User: The target is a blue (type 1) copper domain protein from Conexibacter.

Target sequence: MRRRVTCLALLSTGAAALLPAVTGAAGSSGSPAAHAAATRTVVLRDIAFNPSRVTIHRGDRVTWQWRDGRTRHNVTSRSFRSASTRSSGSYSVTFGRPGTFAYHCTLHPGMTGSVVVRR

Starting nanobody binder, numbered sequentially along its chain: EVQLQASGGGLVQAGGSLRLSCAASGSSFRVIDWAWYRQSPGKERELVAKSTSRGTSYADSVKGRFTISNDAAKNTVDLQMNSLKPEDTAVYYCNADVEYYRGGFGIKDDVWGQGTQVTVSS

The predicted pose of the binder on its target:
């Protein structure tokens, strides 16, 4: 928790955000093949995976983050599963094969999601 | 999957020493970080010691008395506990953050061992 530096707000009005919306034209500029691996986040909140469906490329990572208070969840698929059912922390999977990978929480019927992995 | 097995607990007199050990087993995995936790009856589980690539850290109540160390070749972590006090009595659990690969998936997750009882008598 230290090390940071102050990000002094640049006062003034406008406030803006300096949230780095990566407005860069990543990938969308028609770049060729050399694509850096990306990470997408799925938040467990309100007894749901948010977003419930993500689309990524082969080699990308999905990170699940528990943000549902004291309610316990897991991430369970035929191909991967979190080691425990818990209420905090994170779990990550890097997907090396194309396909559609459905998953769910075993404690809550209807709490489902999927990862679609393109080439 | 990766499994952790802790051992080395027992009964010891105050002022004595004990060494706990924990081994990780499985196929195609690496341990990223190790930790020891403990839990006394009626209390929440608390972090005792942690070993990461950046070094080690300890709960204030055990600093100077406990030492965490690991052996990457054997996938083990130890907790050397010296100058034990009755308040160190607890079930001790090892914990590891692991990375492993299976069927085209790279996975990072936390795993826990079963506890080992440490009892320090007056």
């Amino acid at each position: 928790m230290r090390r940071r530096v102050t990000c002094l707000a640049l006062l003034s009005t406008g406030a803006a955000a300096l949230l780095p919306a990566v407005t860069g034209a990543a990938g969308s500029s028609g770049s060729p093949a050399a694509h850096a691996a990306a990470t997408r986040t799925v938040v467990l909140r309100d007894i749901a995976f948010n977003p419930s469906r993500v689309t990524i490329h082969r080699g990308d990572r999905v990170t699940w983050q528990w943000r549902d208070g004291r309610t316990r969840h897991n991430v369970t698929s035929r191909s991967f599963r979190s080691a425990s059912t818990r209420s905090s922390g994170s779990y990550s999977v890097t997907f090396g094969r194309p396909g559609t990978f459905a998953y769910h929480c075993t404690l809550h019927p209807g709490m489902t999601g999927s990862v679609v992995v393109r080439r | 999957e990766v499994q952790l097995q802790a051992s080395g607990g027992g009964l010891v007199q105050a002022g004595g020493s004990l060494r706990l050990s924990c081994a990780a087993s499985g196929s195609s995995f690496r341990v990223i970080d190790w930790a020891w936790y403990r839990q006394s009856p009626g209390k929440e589980r608390e972090l005792v010691a942690k070993s990461t690539s950046r070094g080690t850290s300890y709960a204030d109540s055990v600093k100077g008395r406990f030492t965490i160390s690991n052996d990457a070749a054997k996938n083990t972590v130890d907790l050397q506990m010296n100058s034990l006090k009755p308040e160190d009595t607890a079930v001790y659990y090892c914990n590891a953050d692991v990375e492993y690969y299976r069927g085209g998936f790279g996975i990072k997750d936390d795993v826990w061992g079963q506890g080992t009882q440490v009892t320090v008598s007056s």

All structures and binding changes here are computed from predicted interfaces rather than measured.

What happens when the binder's Gly104 is changed to Ser?

Expert: Gly104, in CDR3, forms a backbone hydrogen bond with target Gly96. The mutation is predicted to be helpful and becomes the baseline. Serine keeps that bond, rests against target Gly96 and Arg97, and hydrogen-bonds to Arg97, probably giving a better grip on this loop.

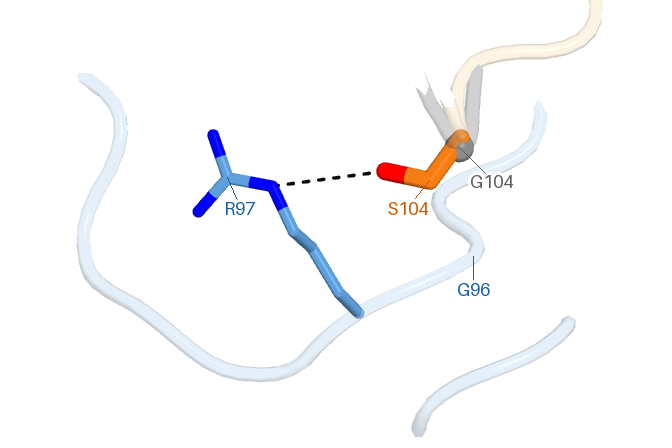
Gly104 to Ser beside target Gly96 and Arg97, with the old residue gray, the new orange and the target's blue. These views use one predicted model apiece and draw its polar contacts as dashes; the text goes by what most predictions agree on, which may be fewer bonds.

User: What about Tyr100 to Thr with Gly106 to Lys?

Expert: Both lie in CDR3, where Tyr100 grazes target Arg81 and Gly106 pairs backbones with target Thr94. The variant is computed to be unfavorable, so the baseline stays. Thr100 hydrogen-bonds to Arg81 and Lys106 lies against Thr94, but binder Asp109 loses its bond to the backbone of target Ala83. That loss may outweigh the gains.

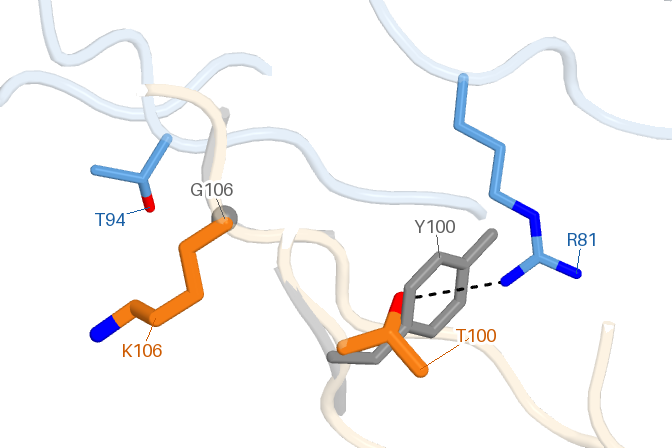
Tyr100 to Thr and Gly106 to Lys, with target Arg81 and Thr94.

User: And Phe105 to Arg with Asp109 to Asn?

Expert: In CDR3, Phe105 nestles among target Ser79, Phe80, Val93, Phe95 and Phe101. Asp109 bonds to target Ala83, forms a salt bridge with Arg86 and touches Tyr91. This pair is predicted to be highly deleterious and is dropped. No reliable binding arrangement emerges. Putting a charge in a hydrophobic patch and removing a salt bridge could each be responsible.

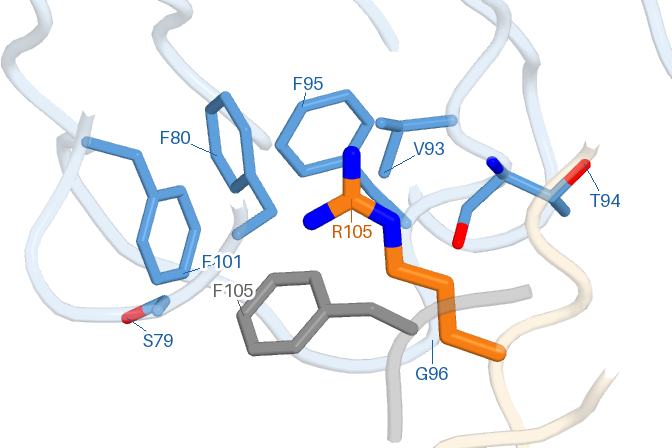
Phe105 to Arg, overlaid on the baseline pose among target Ser79, Phe80, Val93, Phe95 and Phe101.

User: How about Tyr100 to Met with Ile107 to Val?

Expert: Tyr100 brushes target Arg81, while Ile107, also in CDR3, leans on target Tyr91. Together the mutations are predicted to be very harmful, and neither is kept. Met100 contacts Arg81 and Val107 still reaches Tyr91, but binder Ser104 and Asp109 lose their hydrogen bonds to target Arg97 and Ala83, respectively. The loop may be seated less well.

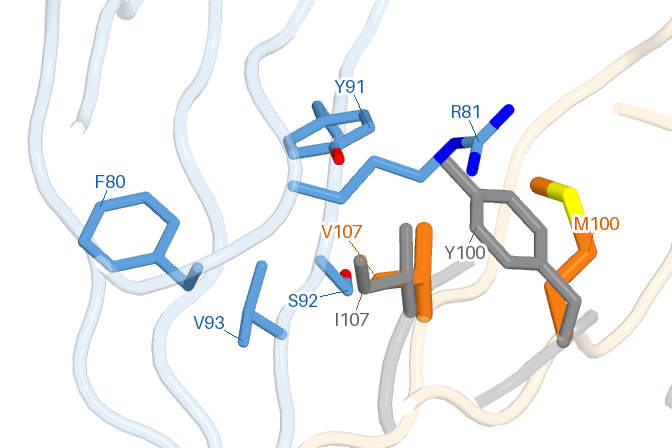
Tyr100 to Met and Ile107 to Val, with target Arg81, Tyr91 and Val93.

User: What do Ser28 to Arg and Lys108 to Arg do?

Expert: Ser28, in CDR1, has no lasting target contact, and Lys108, in CDR3, pairs backbones with target Ser92. The combination is computed to be favorable, and both mutations join the baseline. The pose shifts, with Arg28 still making no steady contact and Arg108 keeping the backbone bond near the similarly charged target Arg61. These contacts do not explain the gain.

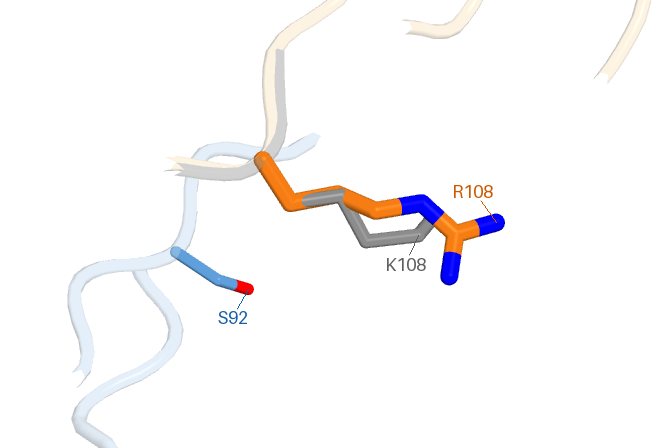
Lys108 to Arg beside target Ser92.

User: What about Gly106 to Asp with Ile107 to Val?

Expert: Gly106 bonds to the backbone of target Thr94, and Ile107 touches target Tyr91. The variant is computed to be strongly unfavorable and is set aside. Both contacts survive in a shifted pose. Val107 has now appeared in two large losses, hinting that isoleucine's extra carbon matters, though neither variant isolates it.

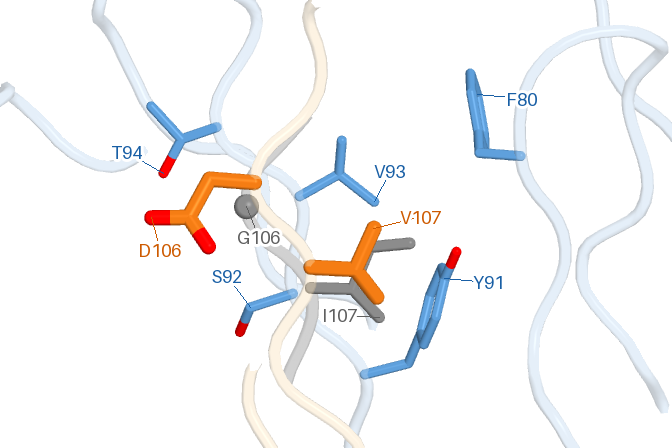
Gly106 to Asp and Ile107 to Val, with target Tyr91, Val93 and Thr94.

User: And Asp109 to Gly alone?

Expert: Asp109 engages target Ala83, Arg86 and Tyr91. Removing its side chain is predicted to be very harmful, so aspartate stays. The binder can no longer be placed with confidence. The carboxylate probably anchors it at positively charged Arg86, and glycine may also loosen the loop.

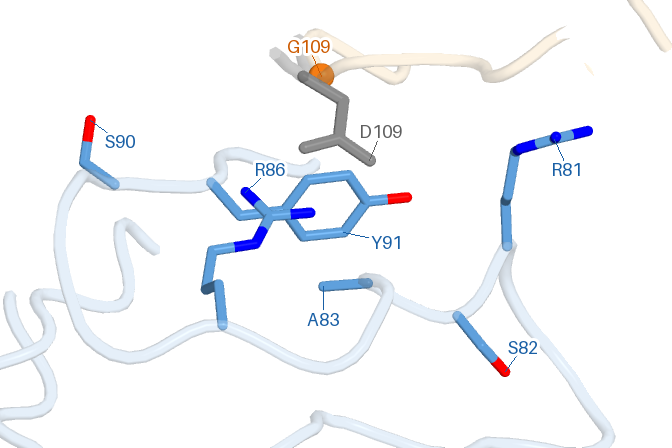
Asp109 to Gly near target Ala83, Arg86 and Tyr91.

User: How does Arg102 to Tyr with Arg108 to His fare?

Expert: Arg102, in CDR3, touches target Ser79, and Arg108 bonds to target Ser92 near Arg61. The pair is predicted to be strongly deleterious, leaving the baseline unchanged. The binder moves, bringing Tyr102 against target Phe80 and Arg81, and His108 against Ser92. Other contacts appear too, but binder Asp109 loses its bond to target Ala83, which may be part of the cost.

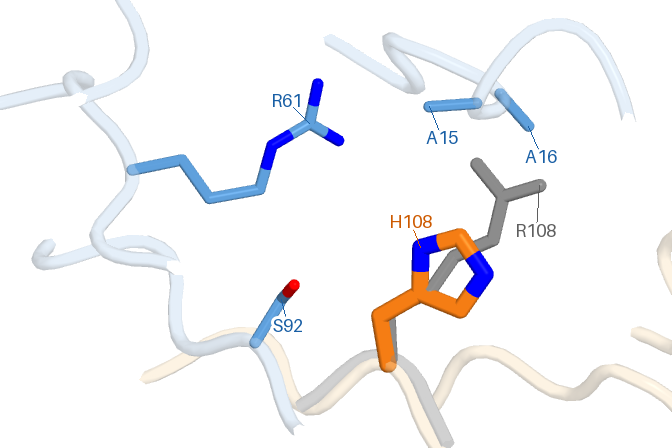
Arg108 to His near target Arg61 and Ser92, with the old binder overlaid on the new pose.

User: What about Gly106 to Pro?

Expert: Gly106 shares a backbone hydrogen bond with target Thr94. Proline is computed to be highly unfavorable and is not kept. The model finds no convincing pose. Proline has a constrained backbone and no amide hydrogen, so it probably disrupts pairing with the target's strand.

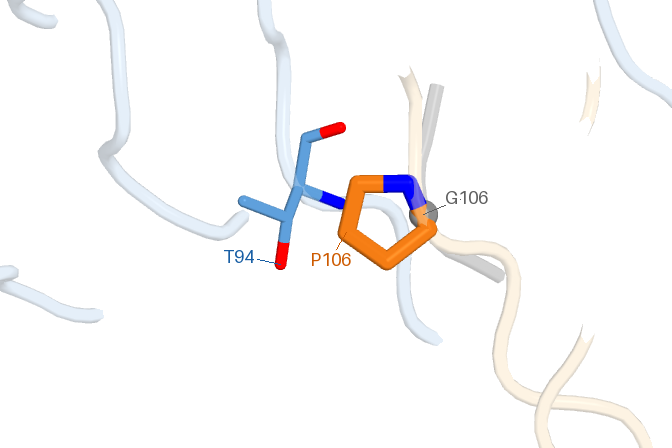
Gly106 to Pro, overlaid on the baseline pose beside target Thr94.

User: And Gly106 to Ser?

Expert: The starting contact is again the backbone bond to target Thr94. Serine is predicted to be neutral, and the baseline retains glycine. The bond survives a shift in pose. Binder Ile107 gains target Val93, while Ser104 loses its hydrogen bond to target Arg97 and Phe105 leaves target Phe80. These changes may roughly cancel.

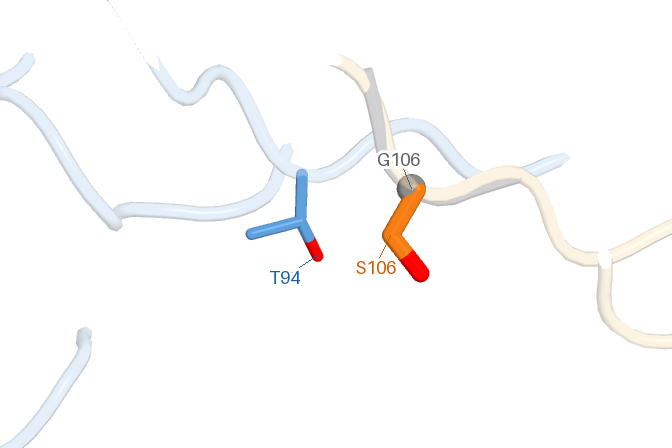
Gly106 to Ser beside target Thr94.

User: What comes of Phe105 to Tyr with Asp110 to Ser?

Expert: Phe105 occupies the target's hydrophobic patch, while Asp110, in CDR3, only skims target Ala83 and Arg86. This variant is predicted to be harmful and is dropped. Tyr105 keeps the ring's contacts and hydrogen-bonds to target Ser79, but the pose shifts and binder Ser104 loses both its bond and its packing with target Arg97. Accommodating the hydroxyl may displace the loop, although Ser110 could contribute.

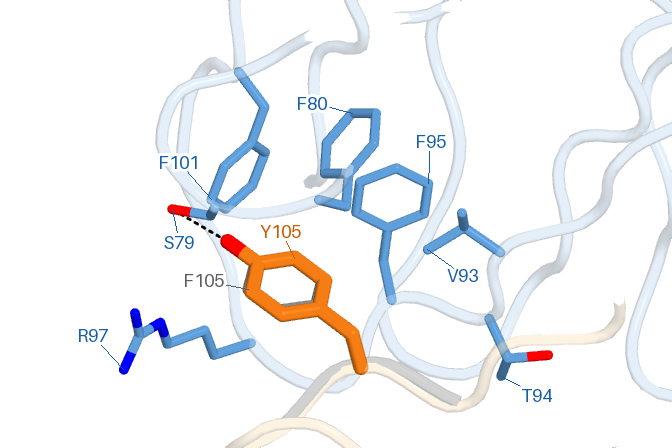
Phe105 to Tyr among target Ser79, Phe80, Val93, Phe95, Arg97 and Phe101.

User: What if Phe105 to Tyr comes with Ile107 to Glu?

Expert: Phe105 sits in that same patch, and Ile107 rests on target Tyr91. The result is computed to be very unfavorable, so the baseline stands. No dependable pose is found. Since Tyr105 allowed one before, the likelier cause is glutamate's charge against a largely nonpolar surface.

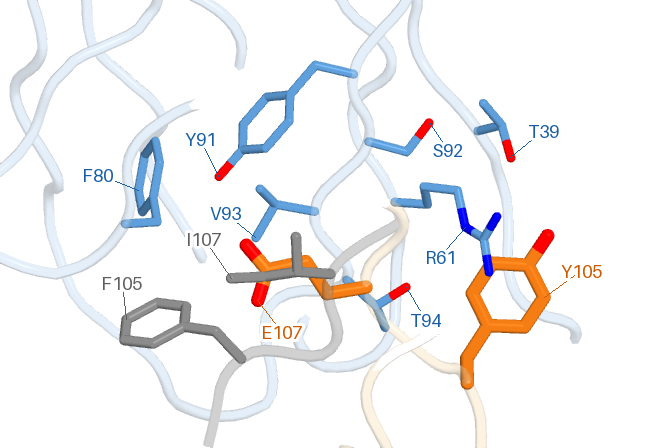
Phe105 to Tyr and Ile107 to Glu, overlaid on the baseline pose near target Phe80, Tyr91 and Val93.

User: How about Ser104 to Gly with Gly106 to Ser?

Expert: Ser104 contacts target Gly96 and Arg97, and Gly106 pairs with target Thr94. The combination is predicted to be highly deleterious and is discarded. Both backbone bonds persist as the pose shifts, but position 104 loses its packing and its bond to Arg97, which binder Phe105 now touches. Because Ser106 alone is predicted to be harmless, losing Ser104 is the probable cause.

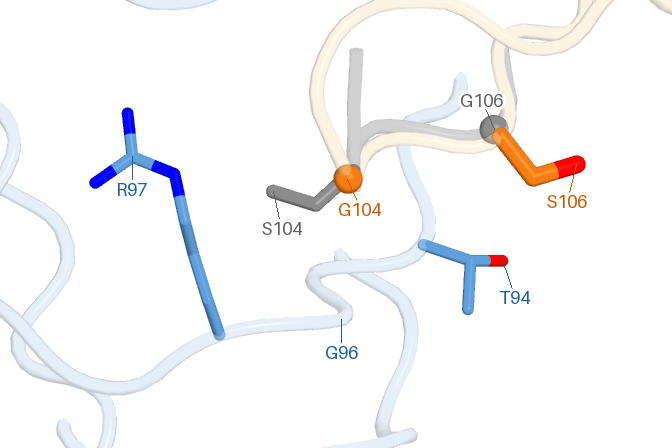
Ser104 to Gly and Gly106 to Ser, with target Thr94, Gly96 and Arg97.

User: And Arg108 to Tyr?

Expert: Arg108 pairs backbones with target Ser92, close to target Arg61. Tyrosine is predicted to be very harmful, so arginine remains. The binder shifts, keeping the backbone bond and shedding the encounter between like charges. The contacts offer no clear reason for the loss.

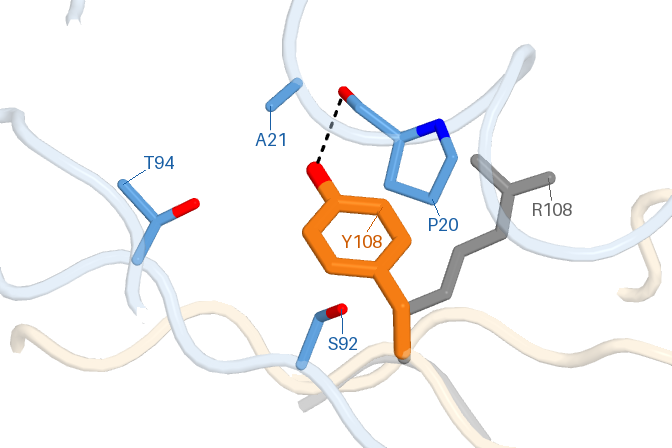
Arg108 to Tyr near target Ser92 and Thr94, with the old binder overlaid on the new pose.

User: What about Asp109 to Glu with Val111 to Ile?

Expert: Asp109 holds target Ala83, Arg86 and Tyr91, while Val111, in CDR3, lightly touches Ala83. This pair is computed to be strongly unfavorable and is not carried forward. The binder's placement becomes uncertain. Glutamate keeps the charge but may be too long for the site, though the bulkier Ile111 cannot be ruled out.

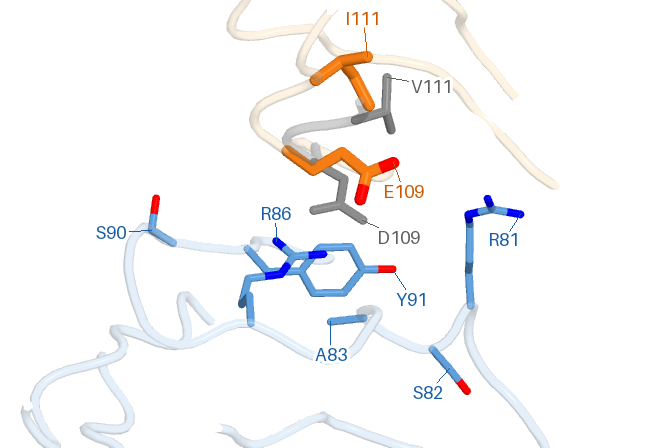
Asp109 to Glu and Val111 to Ile, near target Ala83, Arg86 and Tyr91.

User: What does Ile107 to Leu do?

Expert: Ile107 lies against target Tyr91. Leucine is predicted to be severely deleterious, and isoleucine stays. The model settles on no trustworthy pose. The two side chains match in size, so shape probably matters: isoleucine branches next to the backbone, which suits an extended strand.

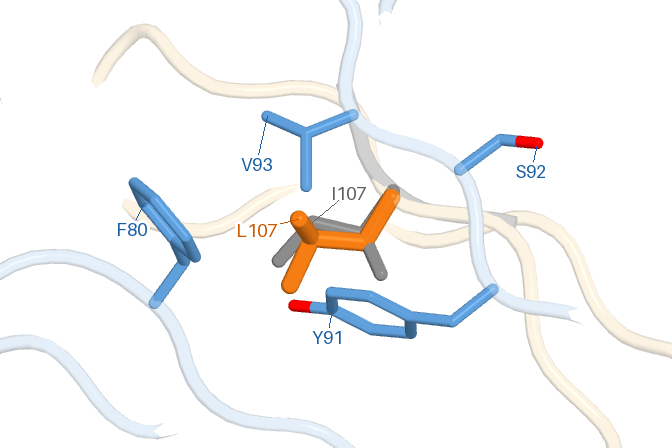
Ile107 to Leu, overlaid on the baseline pose near target Phe80, Tyr91 and Val93.

User: And Gly106 to Arg with Asp110 to Ser?

Expert: Gly106 bonds to target Thr94, and Asp110 grazes target Ala83 and Arg86. The pair is predicted to be beneficial and enters the baseline. In a shifted pose, Arg106 keeps the bond and lies along Thr94, despite nearby target Arg61. Ser110 stays peripheral, and binder Phe105 loses target Phe80. The added packing may help, but Lys106 made that contact in a losing variant, and Ser110 appeared in another, so neither mutation can take sole credit.

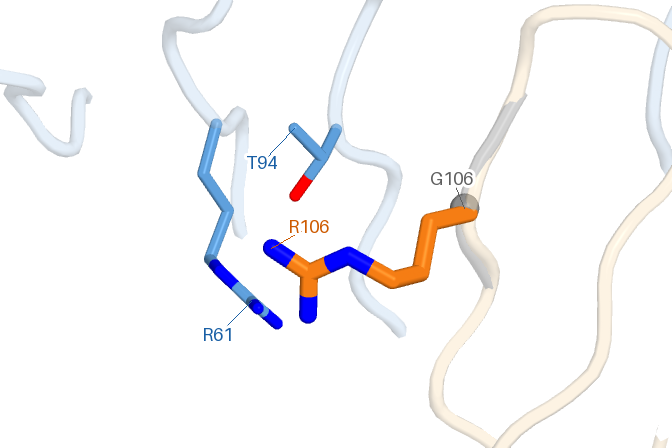
Gly106 to Arg with target Arg61 and Thr94.

User: How about Glu99 to Tyr with Tyr100 to Gln?

Expert: These CDR3 residues just reach target Arg61 and Arg81, respectively. Replacing them is computed to be unfavorable, so the baseline holds. Neither new residue contacts the target steadily, and binder Arg106 no longer rests on target Thr94. The original pair may support the loop's shape indirectly.

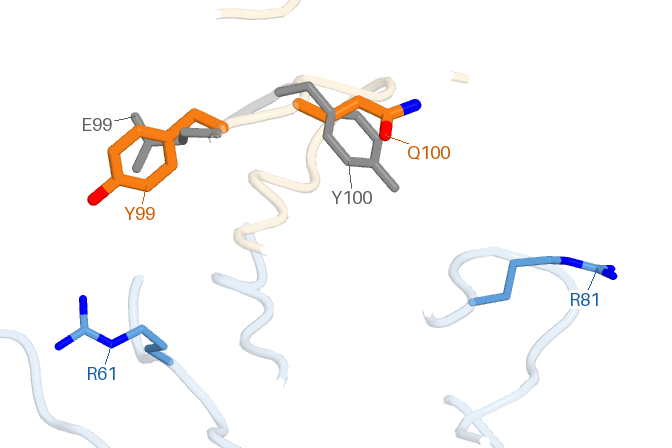
Glu99 to Tyr and Tyr100 to Gln, with target Arg61 and Arg81.

User: Which design is best overall?

Expert: The current baseline, carrying Ser28 to Arg, Gly104 to Ser, Gly106 to Arg, Lys108 to Arg and Asp110 to Ser. Together these are computed to be highly favorable compared with the start, and the interface is predicted with confidence.

Final sequence: EVQLQASGGGLVQAGGSLRLSCAASGSRFRVIDWAWYRQSPGKERELVAKSTSRGTSYADSVKGRFTISNDAAKNTVDLQMNSLKPEDTAVYYCNADVEYYRGSFRIRDSVWGQGTQVTVSS

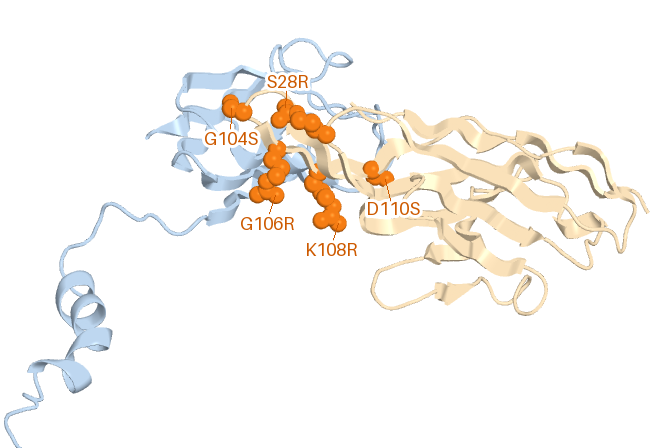
The whole final complex, with the target pale blue, the binder pale orange and side chains that differ from the start as orange spheres.

User: What does this target want from a binder?

Expert: The predictions favor a CDR3 that runs alongside the target's strand, with binder positions 104, 106 and 108 pairing backbones with target Gly96, Thr94 and Ser92. Three side chains appear to anchor it: phenylalanine at 105 against target Val93, Phe95 and Phe101, isoleucine at 107 against target Tyr91 and Val93, and a short, acidic aspartate at 109 for target Ala83 and Arg86. Serine is preferred to glycine at 104, where it reaches target Arg97. Position 106 accepts glycine, serine or, alongside Ser110, arginine, while 108 favors arginine over tyrosine.

The predictions argue against proline at 106, leucine at 107 and removing the side chain at 109. With less certainty, since those mutations came in pairs, they also discourage charges at 105 or 107, valine at 107, glutamate at 109 and replacing Tyr100. At the anchors, they favor preserving shape as well as chemistry.